Single-residue changes in an antibody Fv modelled against a Cytophagales histidine kinase

The starting design was an antibody Fv placed against the helices and an adjoining strand of a histidine kinase from Cytophagales, possibly a single domain of that protein. All structures and binding effects described here were computed, and none was measured. Residues are numbered sequentially along each chain, not by an antibody convention.

Target: MVDVLYVEDNPNDADIFSRLIRKLNRPITYTVISSGSEAIEYLTGKGRYEQQRTVLPKLVLMDLNLDGVSGFDVVEQARALERTRHIPIVAFSTSDNPNDIKSAYDAGINAYVVKPGSYQETGDVLEKLCDFWLGNNTRTDYK

Starting design: VH: EVQLEQSGAELMKPGASVKISCKATGYTSDFNDMEWIKQRPGHSLEWIGEIEADSGKTYYNEKVKGKVTFTADASSNTAYMQLSSLTSEDSAVYYCARDGSGKSYWGQGTTLTVSS VL: DIELTQSPATLSVTPGDSVSLSCRASQSVSNNLHWYQQKSHESPRLLIKYASTLLSGIPSRFSGSGSGTDFTLSINSVETEDFGVYFCQQRISLPITFGGGTKLDIK

Structure prediction before any mutation:
Amino acid sequence: MVDVLYVEDNPNDADIFSRLIRKLNRPITYTVISSGSEAIEYLTGKGRYEQQRTVLPKLVLMDLNLDGVSGFDVVEQARALERTRHIPIVAFSTSDNPNDIKSAYDAGINAYVVKPGSYQETGDVLEKLCDFWLGNNTRTDYK
Amino acid sequence: EVQLEQSGAELMKPGASVKISCKATGYTSDFNDMEWIKQRPGHSLEWIGEIEADSGKTYYNEKVKGKVTFTADASSNTAYMQLSSLTSEDSAVYYCARDGSGKSYWGQGTTLTVSS
Amino acid sequence: DIELTQSPATLSVTPGDSVSLSCRASQSVSNNLHWYQQKSHESPRLLIKYASTLLSGIPSRFSGSGSGTDFTLSINSVETEDFGVYFCQQRISLPITFGGGTKLDIK
Repeated sequence: MVDVLYVEDNPNDADIFSRLIRKLNRPITYTVISSGSEAIEYLTGKGRYEQQRTVLPKLVLMDLNLDGVSGFDVVEQARALERTRHIPIVAFSTSDNPNDIKSAYDAGINAYVVKPGSYQETGDVLEKLCDFWLGNNTRTDYK
Repeated sequence: EVQLEQSGAELMKPGASVKISCKATGYTSDFNDMEWIKQRPGHSLEWIGEIEADSGKTYYNEKVKGKVTFTADASSNTAYMQLSSLTSEDSAVYYCARDGSGKSYWGQGTTLTVSS
Repeated sequence: DIELTQSPATLSVTPGDSVSLSCRASQSVSNNLHWYQQKSHESPRLLIKYASTLLSGIPSRFSGSGSGTDFTLSINSVETEDFGVYFCQQRISLPITFGGGTKLDIK
């Protein structure tokens, strides 16, 4: 079981995430995927993952603004499948636009987090997200 | 563009201490962690640890605790690594490295030779 | 500590050949496996992040694949500037660790 799937096409944001995650007091396993199409393949076990046994994440952290296949599309695909329907999905986006937030909730996210402006604040937010979604949140069983 | 410039080669005797510097220019504000890596001839690259330049918080590979001390001067964008009680096992090239803008930047390396 | 085992230790090829370099982790690193190139008397240069993401400015003949414990760096049609040592690195947990390297030599 992978703890966190982070879908993020900005390489600097991916590096910030990975550096901050490995400094948490809790060991966190994670996968970073840089495109919406690959994220769908990973979650569905299709395409480039068809010959692999992908491990479903306990939490999806989703940048909604991806080139090509959008984060909204990834959320909708995950909600359409029984195997992924109940995975916690948290939007992690620079946008605070009310329309984007509403559209994300309509697509089926569990929470929306606006990316902080600083490295320290991002670390604080990531720690809180991991503590709640990996520690306190009760998940369904999956295979 | 970020550039990392390290202090020059050192020839040291066993038991001495040495301090290697790494100065960053073209700094980005995304993050300011500085990593240190050791490379002995015929051996793999070894991560020594890192320092958060702003806070001074350090993370050491357990294998080097007591051997290595990191410090930083944020006002001059310079990180330091001090090695103590030198032995021939400390002879290596030492690199500083930093991430930024989706890339990895490495210093030119500092050669340390410890011989009697 | 997570050990990374690279094979082969040395690979001798003629320019124009295609090659694959292996890196195996002692436990899952998910996709947090990165590839570096180091030429003689130079600092390491990052080629690929997160198993398969090619950095800007790196030739498209380089590619990476794998996840979990088994990873591959591929070079399609090796050029003379590609000779050197290739290292894999995991960054999923501290301490950060590197593989022992694969030396790519001219035949």

Heavy-chain D33, E35, E50, E52 and D99 formed an acidic patch that made salt bridges with target R19 and K23, while heavy-chain F31 rested against target I16 and Y119. Light-chain CDR-L1 and CDR-L3 lay along the target strand from T29 to V32, and light-chain K49 paired with target D15. Each round compared one change with the parent sequence, meaning the best design up to that point.

Round 1. Light-chain Y50F removed the hydroxyl from a CDR-L2 tyrosine that hydrogen-bonded to target S18 and the backbone of A14 and packed against V32. The predicted effect was negligible. Phenylalanine kept the V32 contact but neither hydrogen bond, suggesting that those bonds gained little over hydrogen bonding to water. The parent sequence was retained.

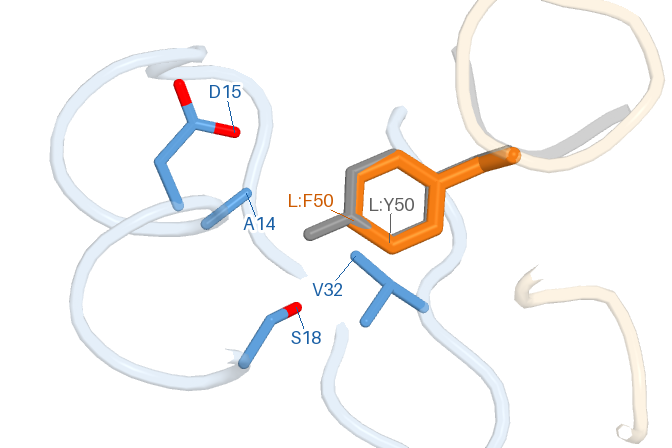
Light-chain Y50F beside target A14, D15, S18 and V32, with the old side chain in gray, the new one in orange and target residues in blue. The close-ups each come from a single predicted structure, whose polar contacts are dashed; the text goes by what most predictions agree on, which may be fewer bonds.

Round 2. Heavy-chain D30W placed a large aromatic side chain at a CDR-H1 position that had no consistent contact with the target. Predicted binding was essentially unchanged, and the change was not kept. Tryptophan lay against target N12, a small polar residue that probably offered the ring little nonpolar surface to bury.

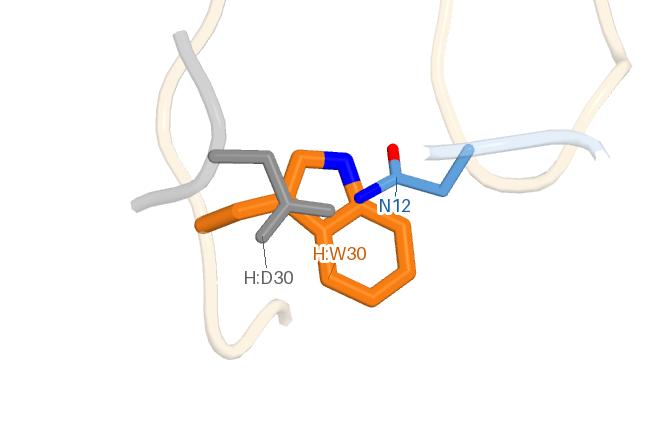
Heavy-chain D30W beside target N12.

Round 3. Heavy-chain G102D added an acidic side chain in CDR-H3, where glycine only grazed target P11, N12 and D15. The predicted effect was neutral, so the parent sequence stood. Aspartate found no lasting partner. Light-chain N31 lost its contacts with target T31 and V32, while light-chain L94 gained packing against target R22 and K23, and these shifts may have offset each other.

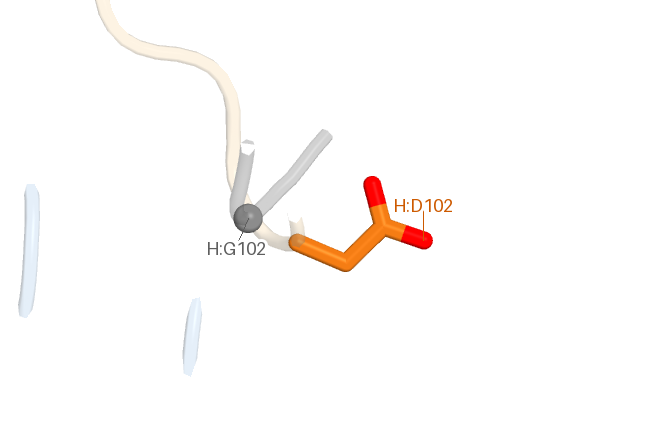
Heavy-chain G102D, with the old binder superimposed on the new pose and no target residue near enough to be drawn.

Round 4. Heavy-chain F31M exchanged the CDR-H1 ring lying against target I16 and Y119 for a flexible nonpolar chain. No appreciable effect was predicted, and phenylalanine stayed. Methionine held Y119 but not I16. Heavy-chain E50 gained a salt bridge to target R22, which may have compensated.

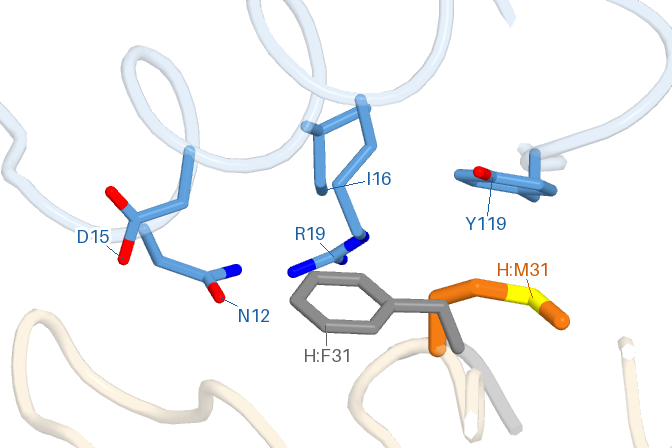
Heavy-chain F31M among target N12, D15, I16, R19 and Y119.

Round 5. Heavy-chain G100S added a small polar side chain to a CDR-H3 residue that brushed target N12. The predicted effect was again negligible. Serine was in equally marginal contact with N12 and appeared to fit without contributing, so it was not carried forward.

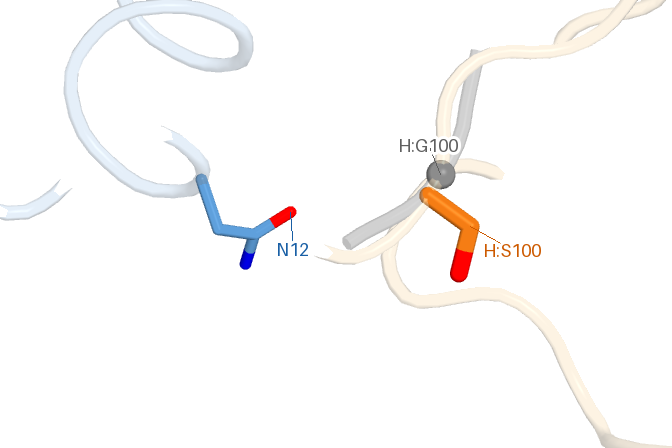
Heavy-chain G100S beside target N12.

Round 6. Heavy-chain Y59K replaced a CDR-H2 tyrosine that packed against target K23. The prediction was about level with that for the parent sequence, which was retained. Lysine made no steady contact, unsurprisingly for a positive charge facing another. Heavy-chain E50 switched a salt bridge from target K23 to R22, suggesting that the acidic patch could adjust to the loss.

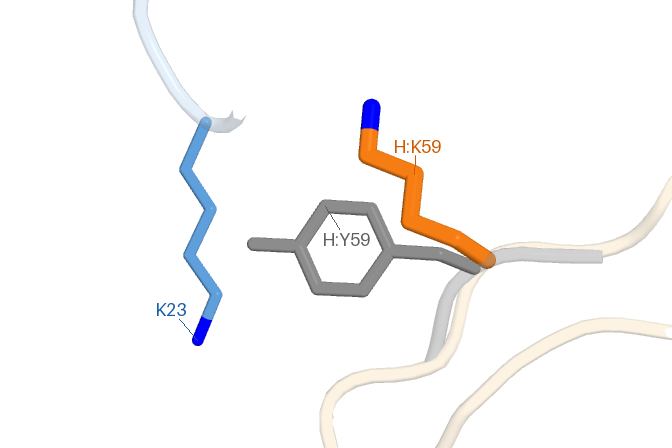
Heavy-chain Y59K beside target K23.

Round 7. Light-chain I96V shortened a CDR-L3 side chain that rested on target R22. This was predicted to make little difference and was not adopted. Valine scarcely reached R22, but light-chain L94 packed against that arginine and heavy-chain E50 paired with it, so neighbors probably took up the role.

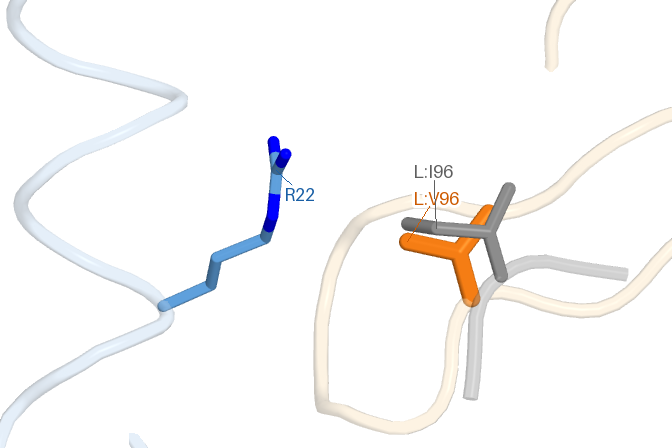
Light-chain I96V beside target R22.

Round 8. Light-chain I92L moved the branch point of a CDR-L3 side chain that packed against target T29 and Y30. The predicted effect was positive, and the variant became the parent sequence. Leucine kept both partners. In addition, light-chain N32 gained a hydrogen bond to the backbone of target Y30, and light-chain R91 packed against target R22. Because the two side chains are alike in size and hydrophobicity, the gain plausibly came from shape, with leucine letting the loops settle closer to the strand.

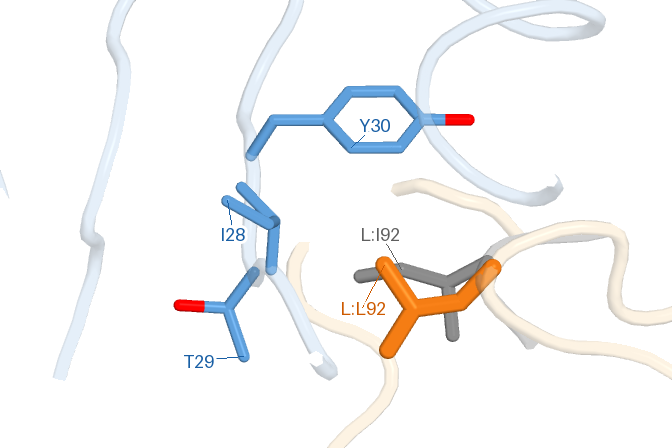
Light-chain I92L beside target I28, T29 and Y30.

Round 9. Heavy-chain G102H introduced a ring at the CDR-H3 glycine that lightly touched target P11, N12 and D15. Here the predicted effect was negative, and glycine was kept. Histidine packed against P11, but light-chain N31 lost its hold on target T31 and V32, and light-chain N32 lost its bond to the backbone of target Y30. Aspartate at this position had also detached light-chain N31, so a side chain here may shift the Fv on the strand. Only with histidine was there a net cost, perhaps because of its bulk or because the newer parent sequence had more to lose.

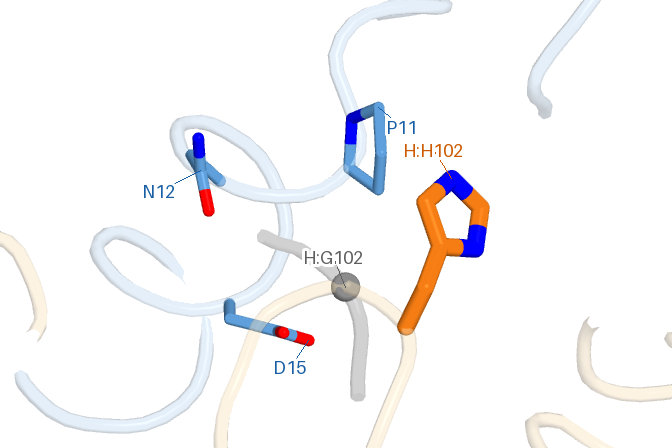
Heavy-chain G102H beside target P11, N12 and D15.

Round 10. Heavy-chain S29R put a long, basic side chain at a CDR-H1 position on the fringe of target N12. The predicted effect was neutral, leaving the parent sequence in place. Arginine formed no persistent contact and probably remained in solvent.

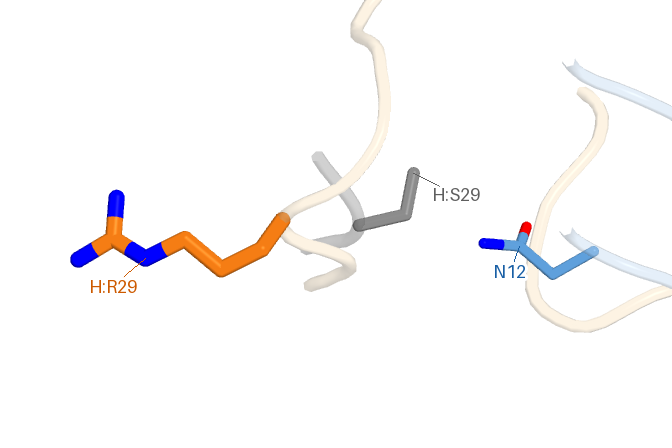
Heavy-chain S29R beside target N12.

Round 11. Heavy-chain F31Y added a hydroxyl to the CDR-H1 ring, which in the parent sequence packed against target I16, R19 and Y119. A positive effect was predicted, and the change was carried forward alongside light-chain I92L. Tyrosine had the same partners and no new hydrogen bond, so the contacts did not explain the gain. A ring with a polar tip may suit this partly polar surface better than the nonpolar phenylalanine or methionine.

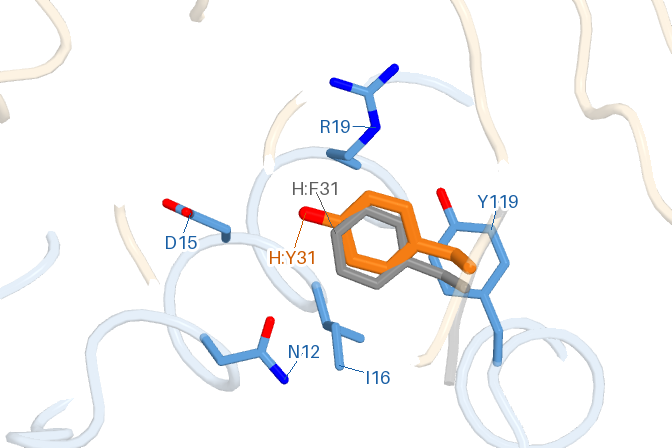
Heavy-chain F31Y among target N12, D15, I16, R19 and Y119.

Round 12. Heavy-chain M34I altered a CDR-H1 residue with no regular target contact. Predicted binding stayed much the same, and methionine was retained. Isoleucine likewise made no contact. This position usually faces the core of an antibody domain, where a similar nonpolar residue could be accommodated.

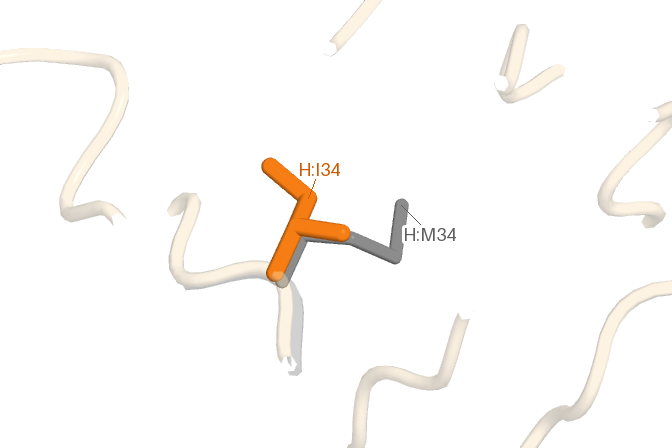
Heavy-chain M34I, with no target residue near enough to be drawn.

Round 13. Heavy-chain D99P replaced a CDR-H3 aspartate that formed a salt bridge with target R19 but also lay near the like charge of target D15. The predicted effect was strongly negative, and the change was discarded. Proline packed against R19 without pairing with its charge, and light-chain I96 lost contact with target R22. Any relief of repulsion from D15 appeared to be outweighed by the lost salt bridge, by proline's constraint on the loop backbone, or by both.

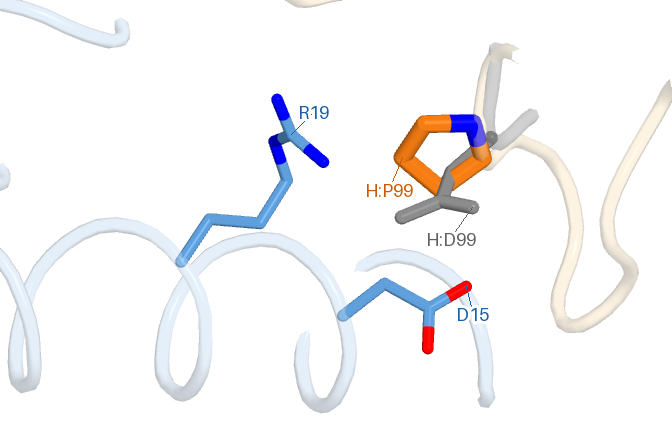
Heavy-chain D99P beside target D15 and R19.

Round 14. Light-chain S30A removed a CDR-L1 hydroxyl at a position that hydrogen-bonded to the backbone of target Y30. The predicted effect was positive, and this change joined light-chain I92L and heavy-chain F31Y in the parent sequence. Alanine only skimmed target T29, Y30 and T31, while light-chain Y50 gained a hydrogen bond to target D15. The serine bond may not have repaid the cost of shedding water, or the smaller residue may have allowed a better fit elsewhere.

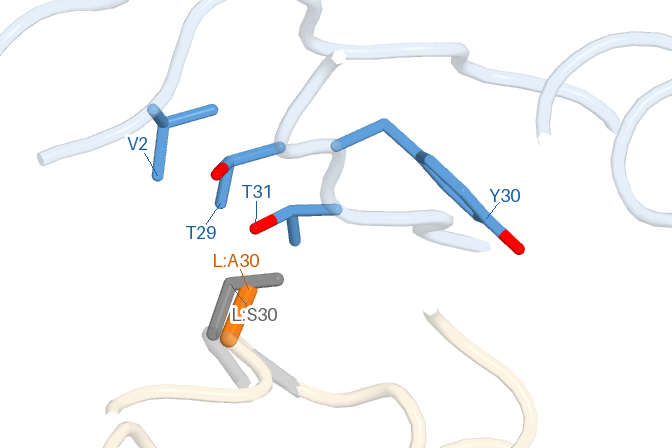
Light-chain S30A near target V2, T29, Y30 and T31.

Round 15. Light-chain N31Y enlarged a CDR-L1 residue that packed against target T31 and hydrogen-bonded to the backbone of V32. The change had a strongly negative predicted effect and was not kept. Tyrosine packed against target V2, T31, Y42 and Y49 but gave up the backbone bond. Farther away, heavy-chain D30 lost the contacts it had by then formed with target N12 and I16, and light-chain Y50 lost its bond to target D15. The large ring probably displaced the Fv, at a cost that the added packing could not recover.

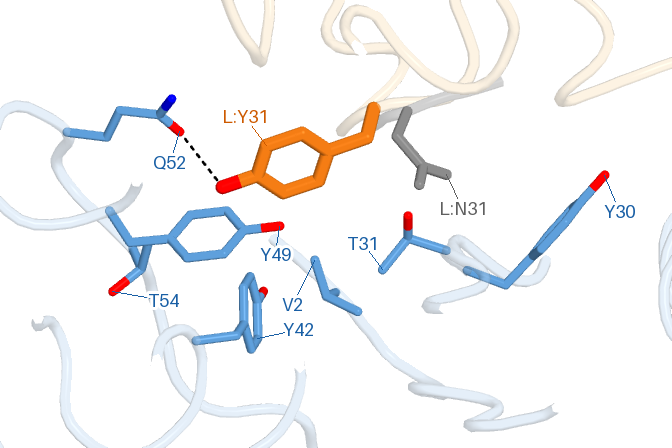
Light-chain N31Y among target V2, Y30, T31, Y42, Y49, Q52 and T54.

The best design overall carried heavy-chain F31Y with light-chain S30A and I92L. Its predicted binding was far better than that of the starting design, and its interface was modelled with confidence.

Final design: VH: EVQLEQSGAELMKPGASVKISCKATGYTSDYNDMEWIKQRPGHSLEWIGEIEADSGKTYYNEKVKGKVTFTADASSNTAYMQLSSLTSEDSAVYYCARDGSGKSYWGQGTTLTVSS VL: DIELTQSPATLSVTPGDSVSLSCRASQSVANNLHWYQQKSHESPRLLIKYASTLLSGIPSRFSGSGSGTDFTLSINSVETEDFGVYFCQQRLSLPITFGGGTKLDIK

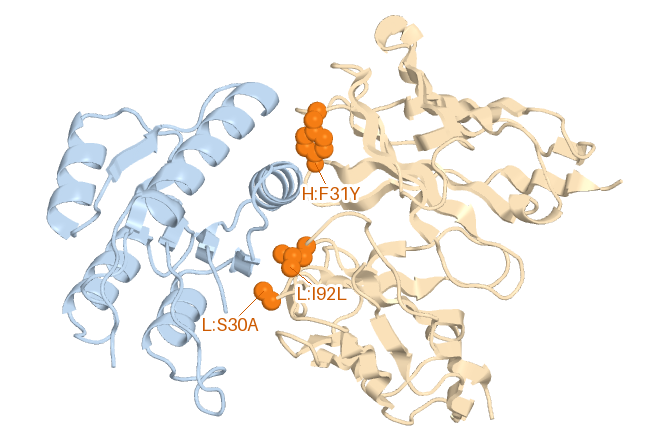
The final complex, with the target in pale blue, the binder in pale orange and side chains that differ from the start as orange spheres.

Against this target, the predictions favored an acidic heavy-chain patch around target R19 and K23, with aspartate kept at heavy-chain position 99. Heavy-chain D33, E35, E50 and E52 also supplied salt bridges, although their individual importance was not tested. Over target I16, R19 and Y119, tyrosine was the preferred residue at heavy-chain position 31. Along the target strand, the predictions favored modestly sized light-chain residues: alanine at 30, leucine at 92 against target Y30, and the asparagines at 31 and 32 that bonded to the target backbone. The changes to avoid were proline at heavy-chain 99, histidine in place of glycine at heavy-chain 102, and a bulky ring at light-chain 31. Enlarging heavy-chain 29, 30 or 100 near target N12 brought no predicted benefit, and every predicted gain came from a conservative change at a position already touching the target.